Biochemist: A histidine stands out at this site, since HPt domains use one to relay phosphoryl groups. The target is an HPt domain-containing protein from Paracoccaceae: MIDWARIEELKAEVGEDAVAEVVEIFFEEVDEAMAALGSAGTPDALADALHFLKGSAQNVGMSDVAGACAAQEVDVRAGRRTAVDLPAIQTALRSARTELIQRLP

The starting nanobody, numbered sequentially rather than by an antibody scheme, is: QVQLVETGGGLVQPGGSLRLSCTASGFTISGIIGTWYRQAPGKQRELVAVIGGGGSSTNYTDSVRGRFTISRDNTKNMVYLQMNSLKPEDTAVYYCNVIGLKSWGQGTQVTVSS

Predicted starting complex, target first:
Amino acid sequence: MIDWARIEELKAEVGEDAVAEVVEIFFEEVDEAMAALGSAGTPDALADALHFLKGSAQNVGMSDVAGACAAQEVDVRAGRRTAVDLPAIQTALRSARTELIQRLP
Amino acid sequence: QVQLVETGGGLVQPGGSLRLSCTASGFTISGIIGTWYRQAPGKQRELVAVIGGGGSSTNYTDSVRGRFTISRDNTKNMVYLQMNSLKPEDTAVYYCNVIGLKSWGQGTQVTVSS
């Protein structure tokens, strides 16, 4: 669910006292990316939103979210997918947020 | 080669302002969370401000909130820090970075002294 080794790397990168500020930015970017997924009108917009969400999720250790985004992005870019499975991403995201919030100060 | 260059530091009186610039080369910063840190003598480097990859989301450490503004220009591959109402305790070397990059620039010295 959460890659806690990545969270420790993030703490070393930004400082233990600052990790909460950075994580808030990731959540805000995730919220923006989810809105973009829900309103995307073209395959390019879908792929771009999935790519952005994947990168953000990786940086905060949300490995299930990143995996779901990566798989769907590949299919969209290859023309095999024209719609995102939003419920799958939302479920993974909700679980990751809960775990992260419970264990971060 | 990947490089970050900080500029805009200097000596300023308390209450003054400075604008720091961060120029990235060797990679594109658009979509990557941008950061400013500072390191005062004898202290560990601390995060000062953070900006989302698209530039609309920002956050700050409490000691600078309301006085400092982080911004970015993704078309110029730059991140900025506007520092207002400067205090002696803001004296430090300031560094920019982006999340995930393991290397650092040389930083730019900010000295707030009467």

Structural biologist: Every structure here is a prediction, and each binding outcome is inferred from one, never measured. The site is helical, mixing glutamates with hydrophobic residues. Each variant is compared with the parent, the best design so far.

Biochemist: The first variant combines I33H in CDR1 with V50I, S57L and N59Q in CDR2. All four original residues touch target Ile25, and binder Asn59 hydrogen-bonds to target Glu24. Does this sacrifice predicted strength?

Structural biologist: Yes, heavily. No reliable pose emerges, so no single substitution can be blamed.

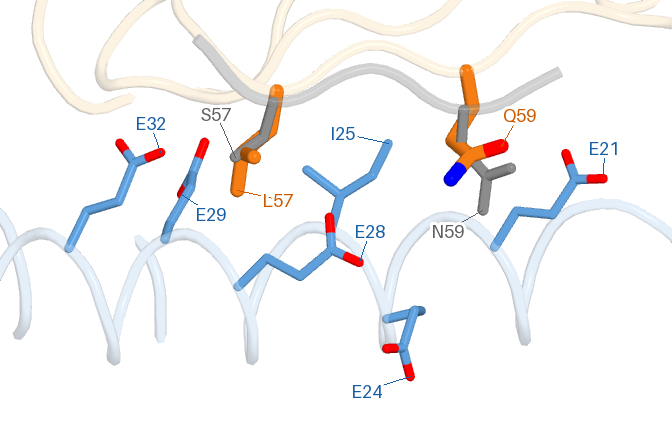
S57L and N59Q near target Glu24 and Ile25, with old side chains gray, new ones orange and target residues blue. Here and below, any dashes link polar atoms that lie close in one sampled model; the text counts only contacts that most of the models share.

Biochemist: Next come S56Q and S57A, with I99R and L101R in CDR3. Binder Ser56 hydrogen-bonds to target Glu32, and Ile99 rests against target Leu10, Val22 and Asn59. How does affinity change?

Structural biologist: It is predicted to fall sharply, with no dependable pose. Putting a charge into Ile99's largely hydrophobic surroundings is one possible cause.

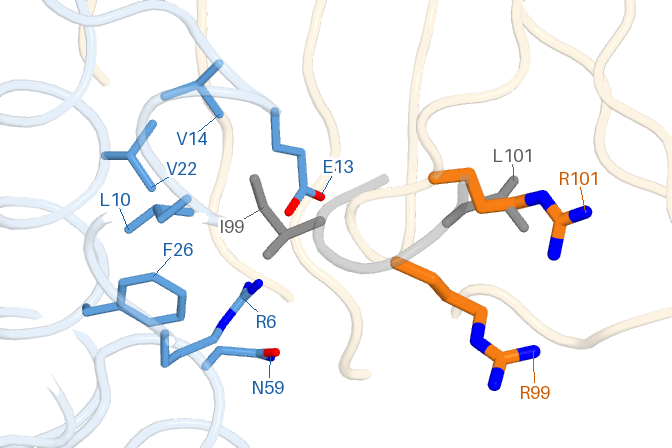
I99R and L101R, laid onto the parent's pose, near target Leu10, Glu13 and Val22.

Biochemist: Would G52L, S56G, S57G and T58S likely compromise the hold? In this CDR2 stretch, Gly52 grazes target Ile25 and Glu29, while Ser57 leans on Ile25.

Structural biologist: Yes, severely in the prediction, which cannot place the binder confidently. Leucine may crowd the interface, or the new glycines may loosen the loop.

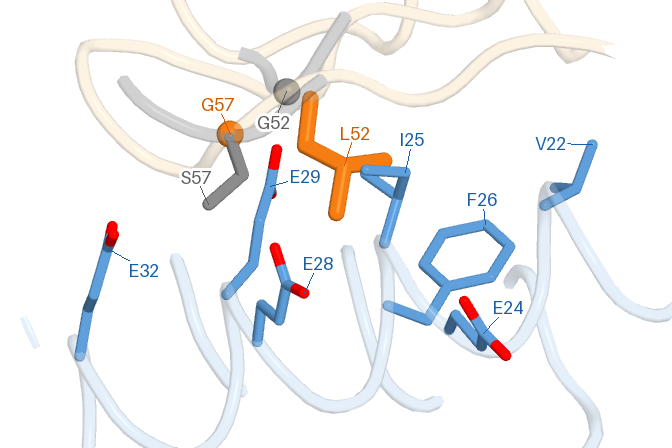
G52L and S57G, laid onto the parent's pose, near target Ile25 and Glu29.

Biochemist: Does G52R alone, at that same light contact, sacrifice strength?

Structural biologist: Yes, the predicted loss is large and the pose uncertain. Despite nearby target glutamates, arginine probably lacks room, or the loop needs glycine's backbone freedom.

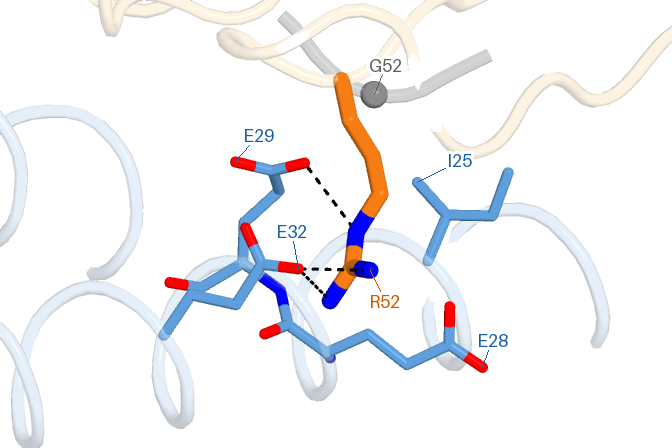
G52R near target Ile25, Glu28 and Glu29.

Biochemist: Binder Asn59 lies against target Glu21 and Ile25 and bonds to Glu24. How does N59K change affinity?

Structural biologist: It probably leaves it unchanged. Lysine forms salt bridges with target Glu24 and Glu28, but exposed charge pairs may barely repay the cost of shedding water.

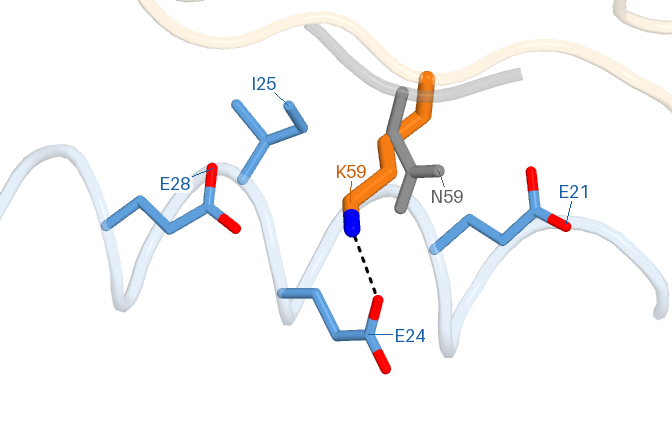
N59K near target Glu24, Ile25 and Glu28.

Biochemist: Would G52T with S57I, both replacing small residues beside target Ile25, compromise the hold?

Structural biologist: Very likely, and badly. The model finds no convincing pose, again consistent with little room at binder position 52.

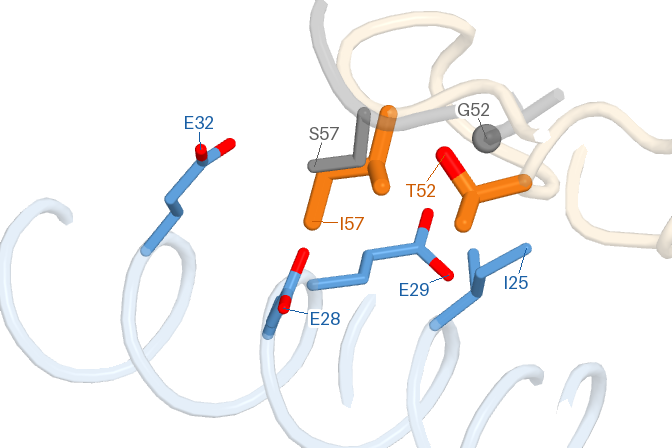
G52T and S57I near target Ile25 and Glu29.

Biochemist: Now I33T, G53A, G54N and N59R. Ile33 and Gly54 skim target Glu29, Gly53 bonds to it through the backbone, and binder Asn59 bonds to target Glu24. Is strength sacrificed?

Structural biologist: No, predicted strength improves, and this becomes the parent. Thr33 meets target Phe26, Ala53 keeps the backbone bond and adds Phe52, Asn54 bonds to Glu32, and Arg59 pairs with Glu28. The new aromatic contacts may help, though the four substitutions arrive together.

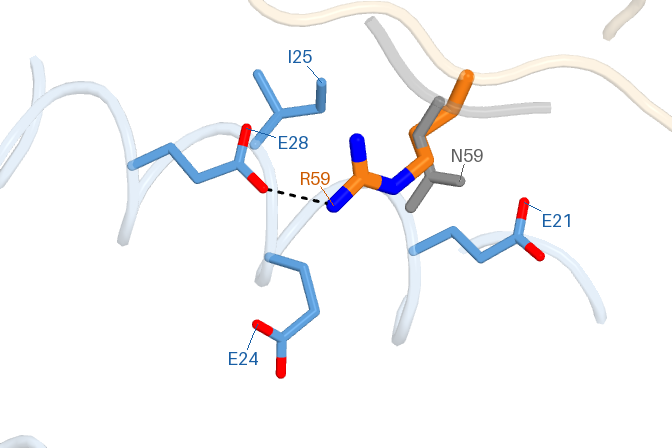
N59R near target Glu21, Ile25 and Glu28.

Biochemist: How do T33I, N54D, T58M and I99L change affinity? Thr33 touches target Phe26, Asn54 bonds to Glu32, Thr58 brushes Ile25, and Ile99 now contacts Leu10, Glu13 and Phe26.

Structural biologist: They probably lower it greatly, leaving no trustworthy pose. Asp54 could repel target Glu32, and leucine branches differently from isoleucine, but neither effect is isolated.

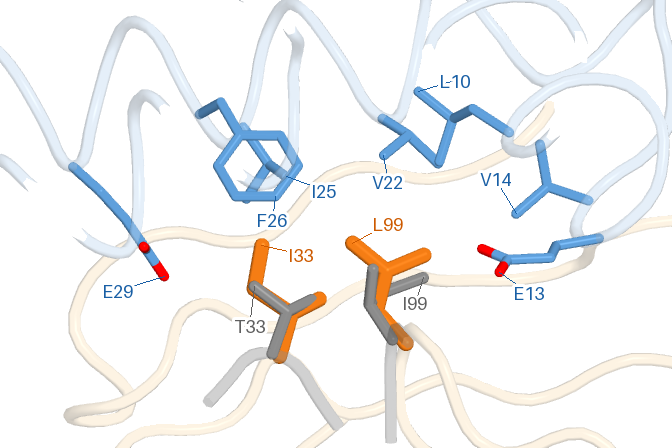
T33I and I99L near target Leu10, Phe26 and Glu29.

Biochemist: Would T58H alone compromise the hold, given threonine's faint contact with target Ile25?

Structural biologist: Unlikely; the modelled hold stays about the same. Histidine hardly reaches Ile25 either, suggesting a peripheral position.

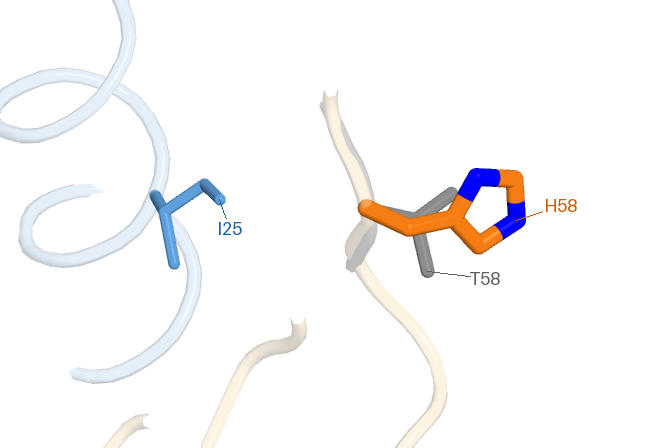
T58H near target Ile25.

Biochemist: R59N reverts the arginine that pairs with target Glu28. Does that sacrifice strength?

Structural biologist: No, predicted strength is preserved. Asparagine regains its bond to target Glu24. The parent keeps Arg59, but its earlier gain probably comes from among the other three substitutions.

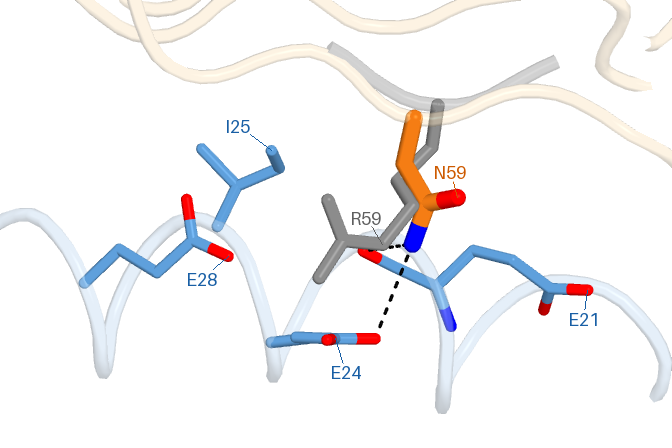
R59N near target Glu21, Glu24 and Glu28.

Biochemist: How do S57R and I99N change affinity? Ser57 touches target Ile25 and bonds to Glu28, while Ile99 sits against Leu10, Glu13 and Phe26.

Structural biologist: They probably lower it, and the pose shifts. Arg57 pairs with target Glu24, and Asn99 bonds to target Glu29 and Asn59, but the Leu10 contact goes, as do Ala53's contacts. New polar bonds apparently cannot replace the original fit.

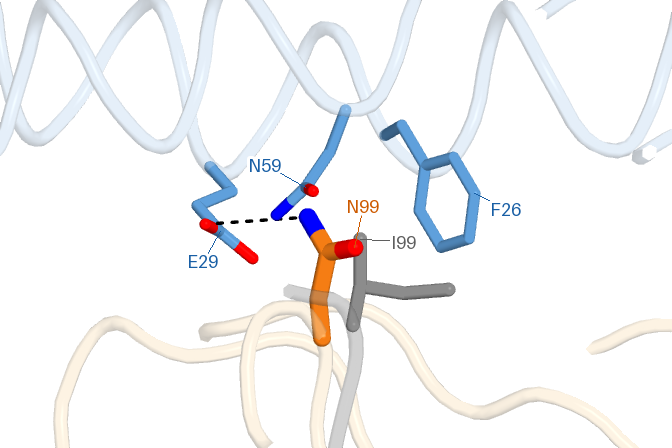
I99N, with the old binder laid onto the new pose, near target Phe26, Glu29 and Asn59.

Biochemist: Would S56K with L101K compromise the hold? Binder Ser56 bonds to target Glu32, and Leu101 just reaches Glu13.

Structural biologist: Unlikely; it probably stays the same. Lys56 trades a hydrogen bond for a salt bridge, perhaps an even exchange, and Lys101 remains marginal.

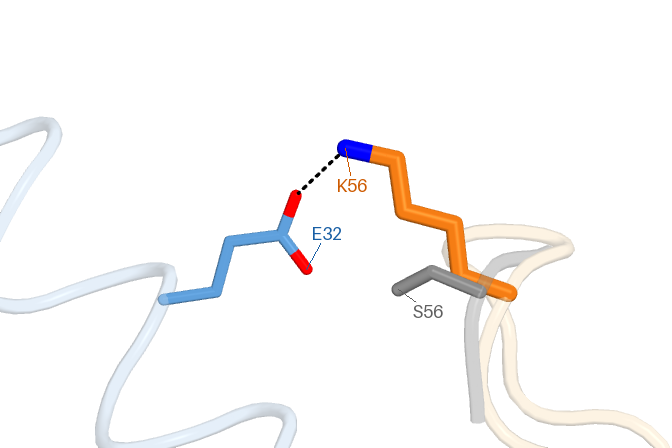
S56K near target Glu32.

Biochemist: Ala53 touches target Phe52 and bonds through its backbone to Glu29. Does A53R sacrifice strength?

Structural biologist: No, it is predicted to hold level. Arginine adds bonds to target Ser56 and the Phe52 backbone, but Thr33 loses Phe26, possibly cancelling the benefit.

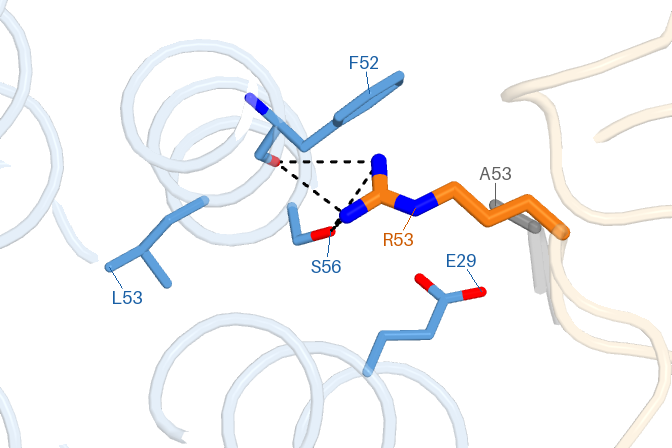
A53R near target Glu29, Phe52 and Ser56.

Biochemist: How does A53N change affinity at that spot, together with S56Y, which replaces the serine bonded to target Glu32?

Structural biologist: The pair probably raises it, giving a new parent. Asn53 keeps the Glu29 and Phe52 contacts and bonds to target Ser56, while Tyr56 only grazes Glu32. Arginine makes similar contacts without a gain, so asparagine's compactness may matter, or tyrosine may contribute.

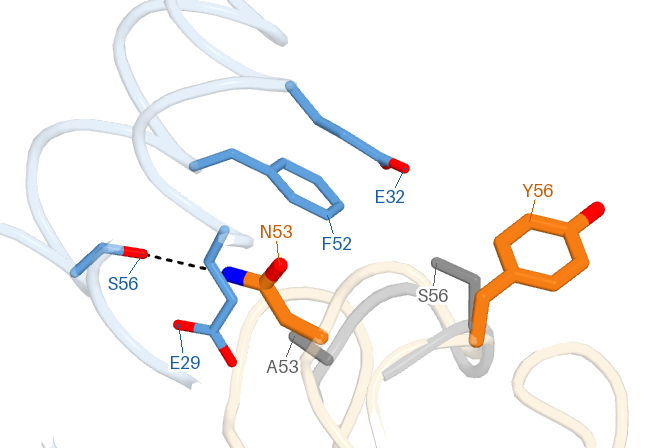
A53N and S56Y near target Glu29, Glu32, Phe52 and Ser56.

Biochemist: Would G52D, Y56D, I99M and G100F compromise the hold? Gly52 and Tyr56 skim target Glu29 and Glu32 respectively, Ile99 contacts Leu10 and Phe26, and Gly100's backbone bonds to Glu13.

Structural biologist: Yes, the predicted loss is severe, with no secure pose. Two aspartates facing glutamates could be responsible, as could replacing either glycine.

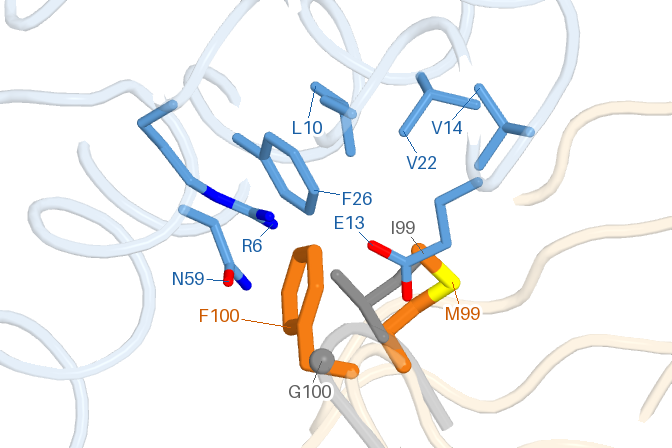
I99M and G100F, laid onto the parent's pose, near target Leu10, Glu13 and Phe26.

Biochemist: Take S30N, V50P, S57Y and R59K. Ser30 brushes target His51, Val50 touches Ile25, Ser57 bonds to Glu28, and Arg59 here pairs with Glu24 and Glu28. Is strength sacrificed?

Structural biologist: Yes, by a wide computed margin. Asn30 makes no steady contact, Tyr57 and Lys59 lose the polar links to target Glu28, and Thr33 loses a bond to Glu29. Pro50 still touches Ile25 but may distort its strand.

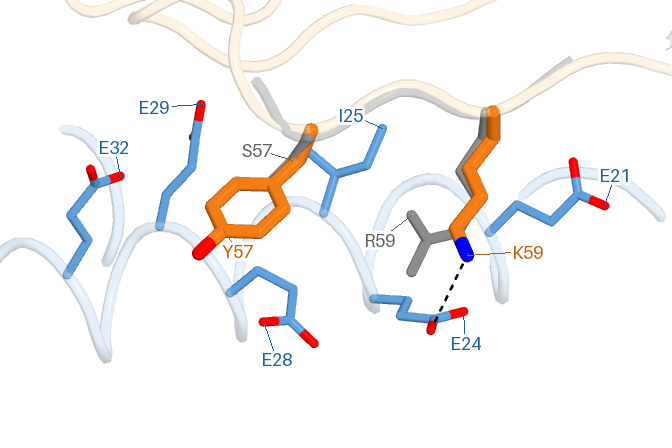
S57Y and R59K near target Glu24, Ile25 and Glu28.

Biochemist: How do G31K and I99V change affinity? Gly31 in CDR1 grazes target Phe52, and Ile99 contacts Leu10, Glu13 and Phe26.

Structural biologist: They probably lower it steeply. Lys31 finds no lasting partner, and both Val99 and Thr33 lose target Phe26. Valine may be too short, although the lysine could share the blame.

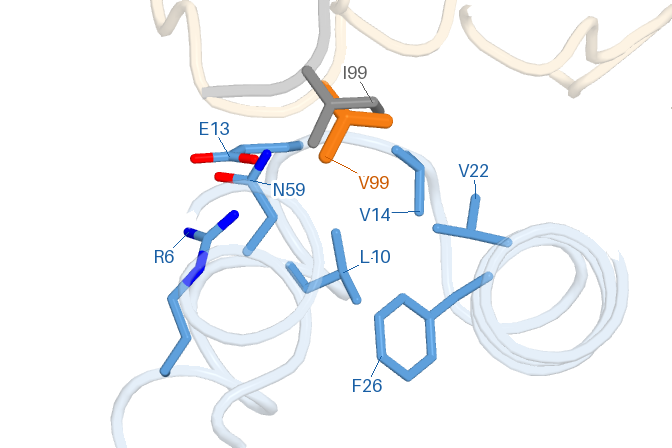
I99V near target Leu10, Val22 and Phe26.

Biochemist: Would R59F compromise the hold? Arginine lies along target Glu21 and Ile25 and pairs with Glu24 and Glu28.

Structural biologist: Unlikely; the hold probably tightens, and this variant is kept. Phenylalanine gives up the salt bridges and settles against target Ala18 and Glu21. Since asparagine, lysine and arginine perform alike here, covering nonpolar surface seems to count for more than charge.

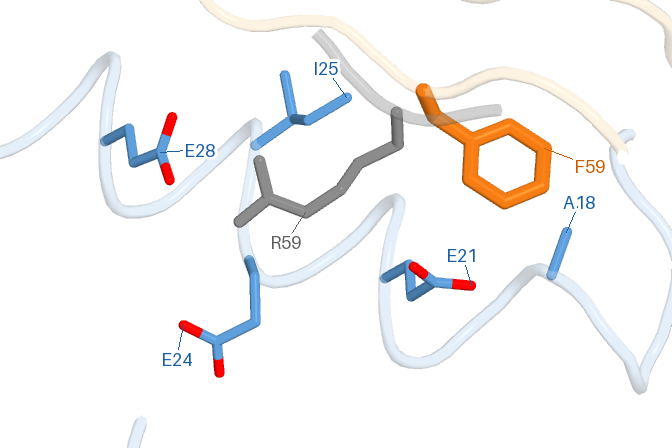
R59F near target Ala18, Glu21 and Ile25.

Biochemist: Which design is best overall?

Structural biologist: That last one, carrying I33T, G53N, G54N, S56Y and N59F. Its interface is confidently modelled, and it is predicted to bind far better than the start: QVQLVETGGGLVQPGGSLRLSCTASGFTISGITGTWYRQAPGKQRELVAVIGNNGYSTFYTDSVRGRFTISRDNTKNMVYLQMNSLKPEDTAVYYCNVIGLKSWGQGTQVTVSS

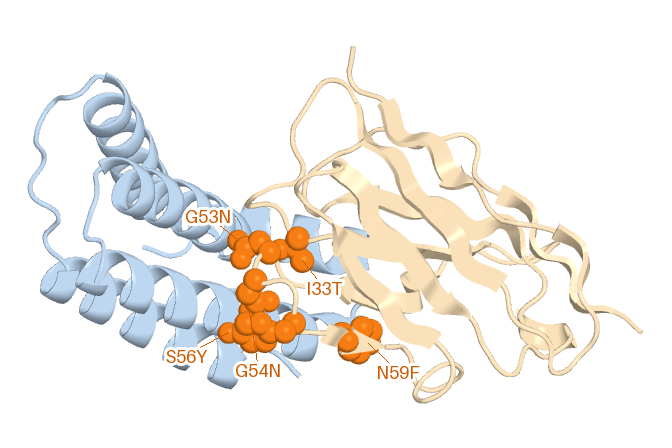
The final complex, with the target pale blue, the binder pale orange and side chains that differ from the start as orange spheres.

Biochemist: What does this target want from a binder?

Structural biologist: The predictions favor hydrophobic contacts supported by neutral hydrogen-bonding groups. Binder Ile99 covers target Leu10 and Phe26, Val50 meets Ile25, and aromatic Phe59 covers Ala18 and Glu21. Compact, polar Thr33 and Asn53 bond to target Glu29 while touching Phe26 and Phe52 respectively. Ser57 bonds to target Glu28, Tyr56 now bonds to Glu32, and Tyr37 and Gly100 hold Glu13.

They disfavor replacing Gly52, and every variant altering Ser57 or Ile99 also fares worse, though always alongside other substitutions. Aspartates facing the target's glutamates look risky, yet added positive charges show no predicted benefit of their own.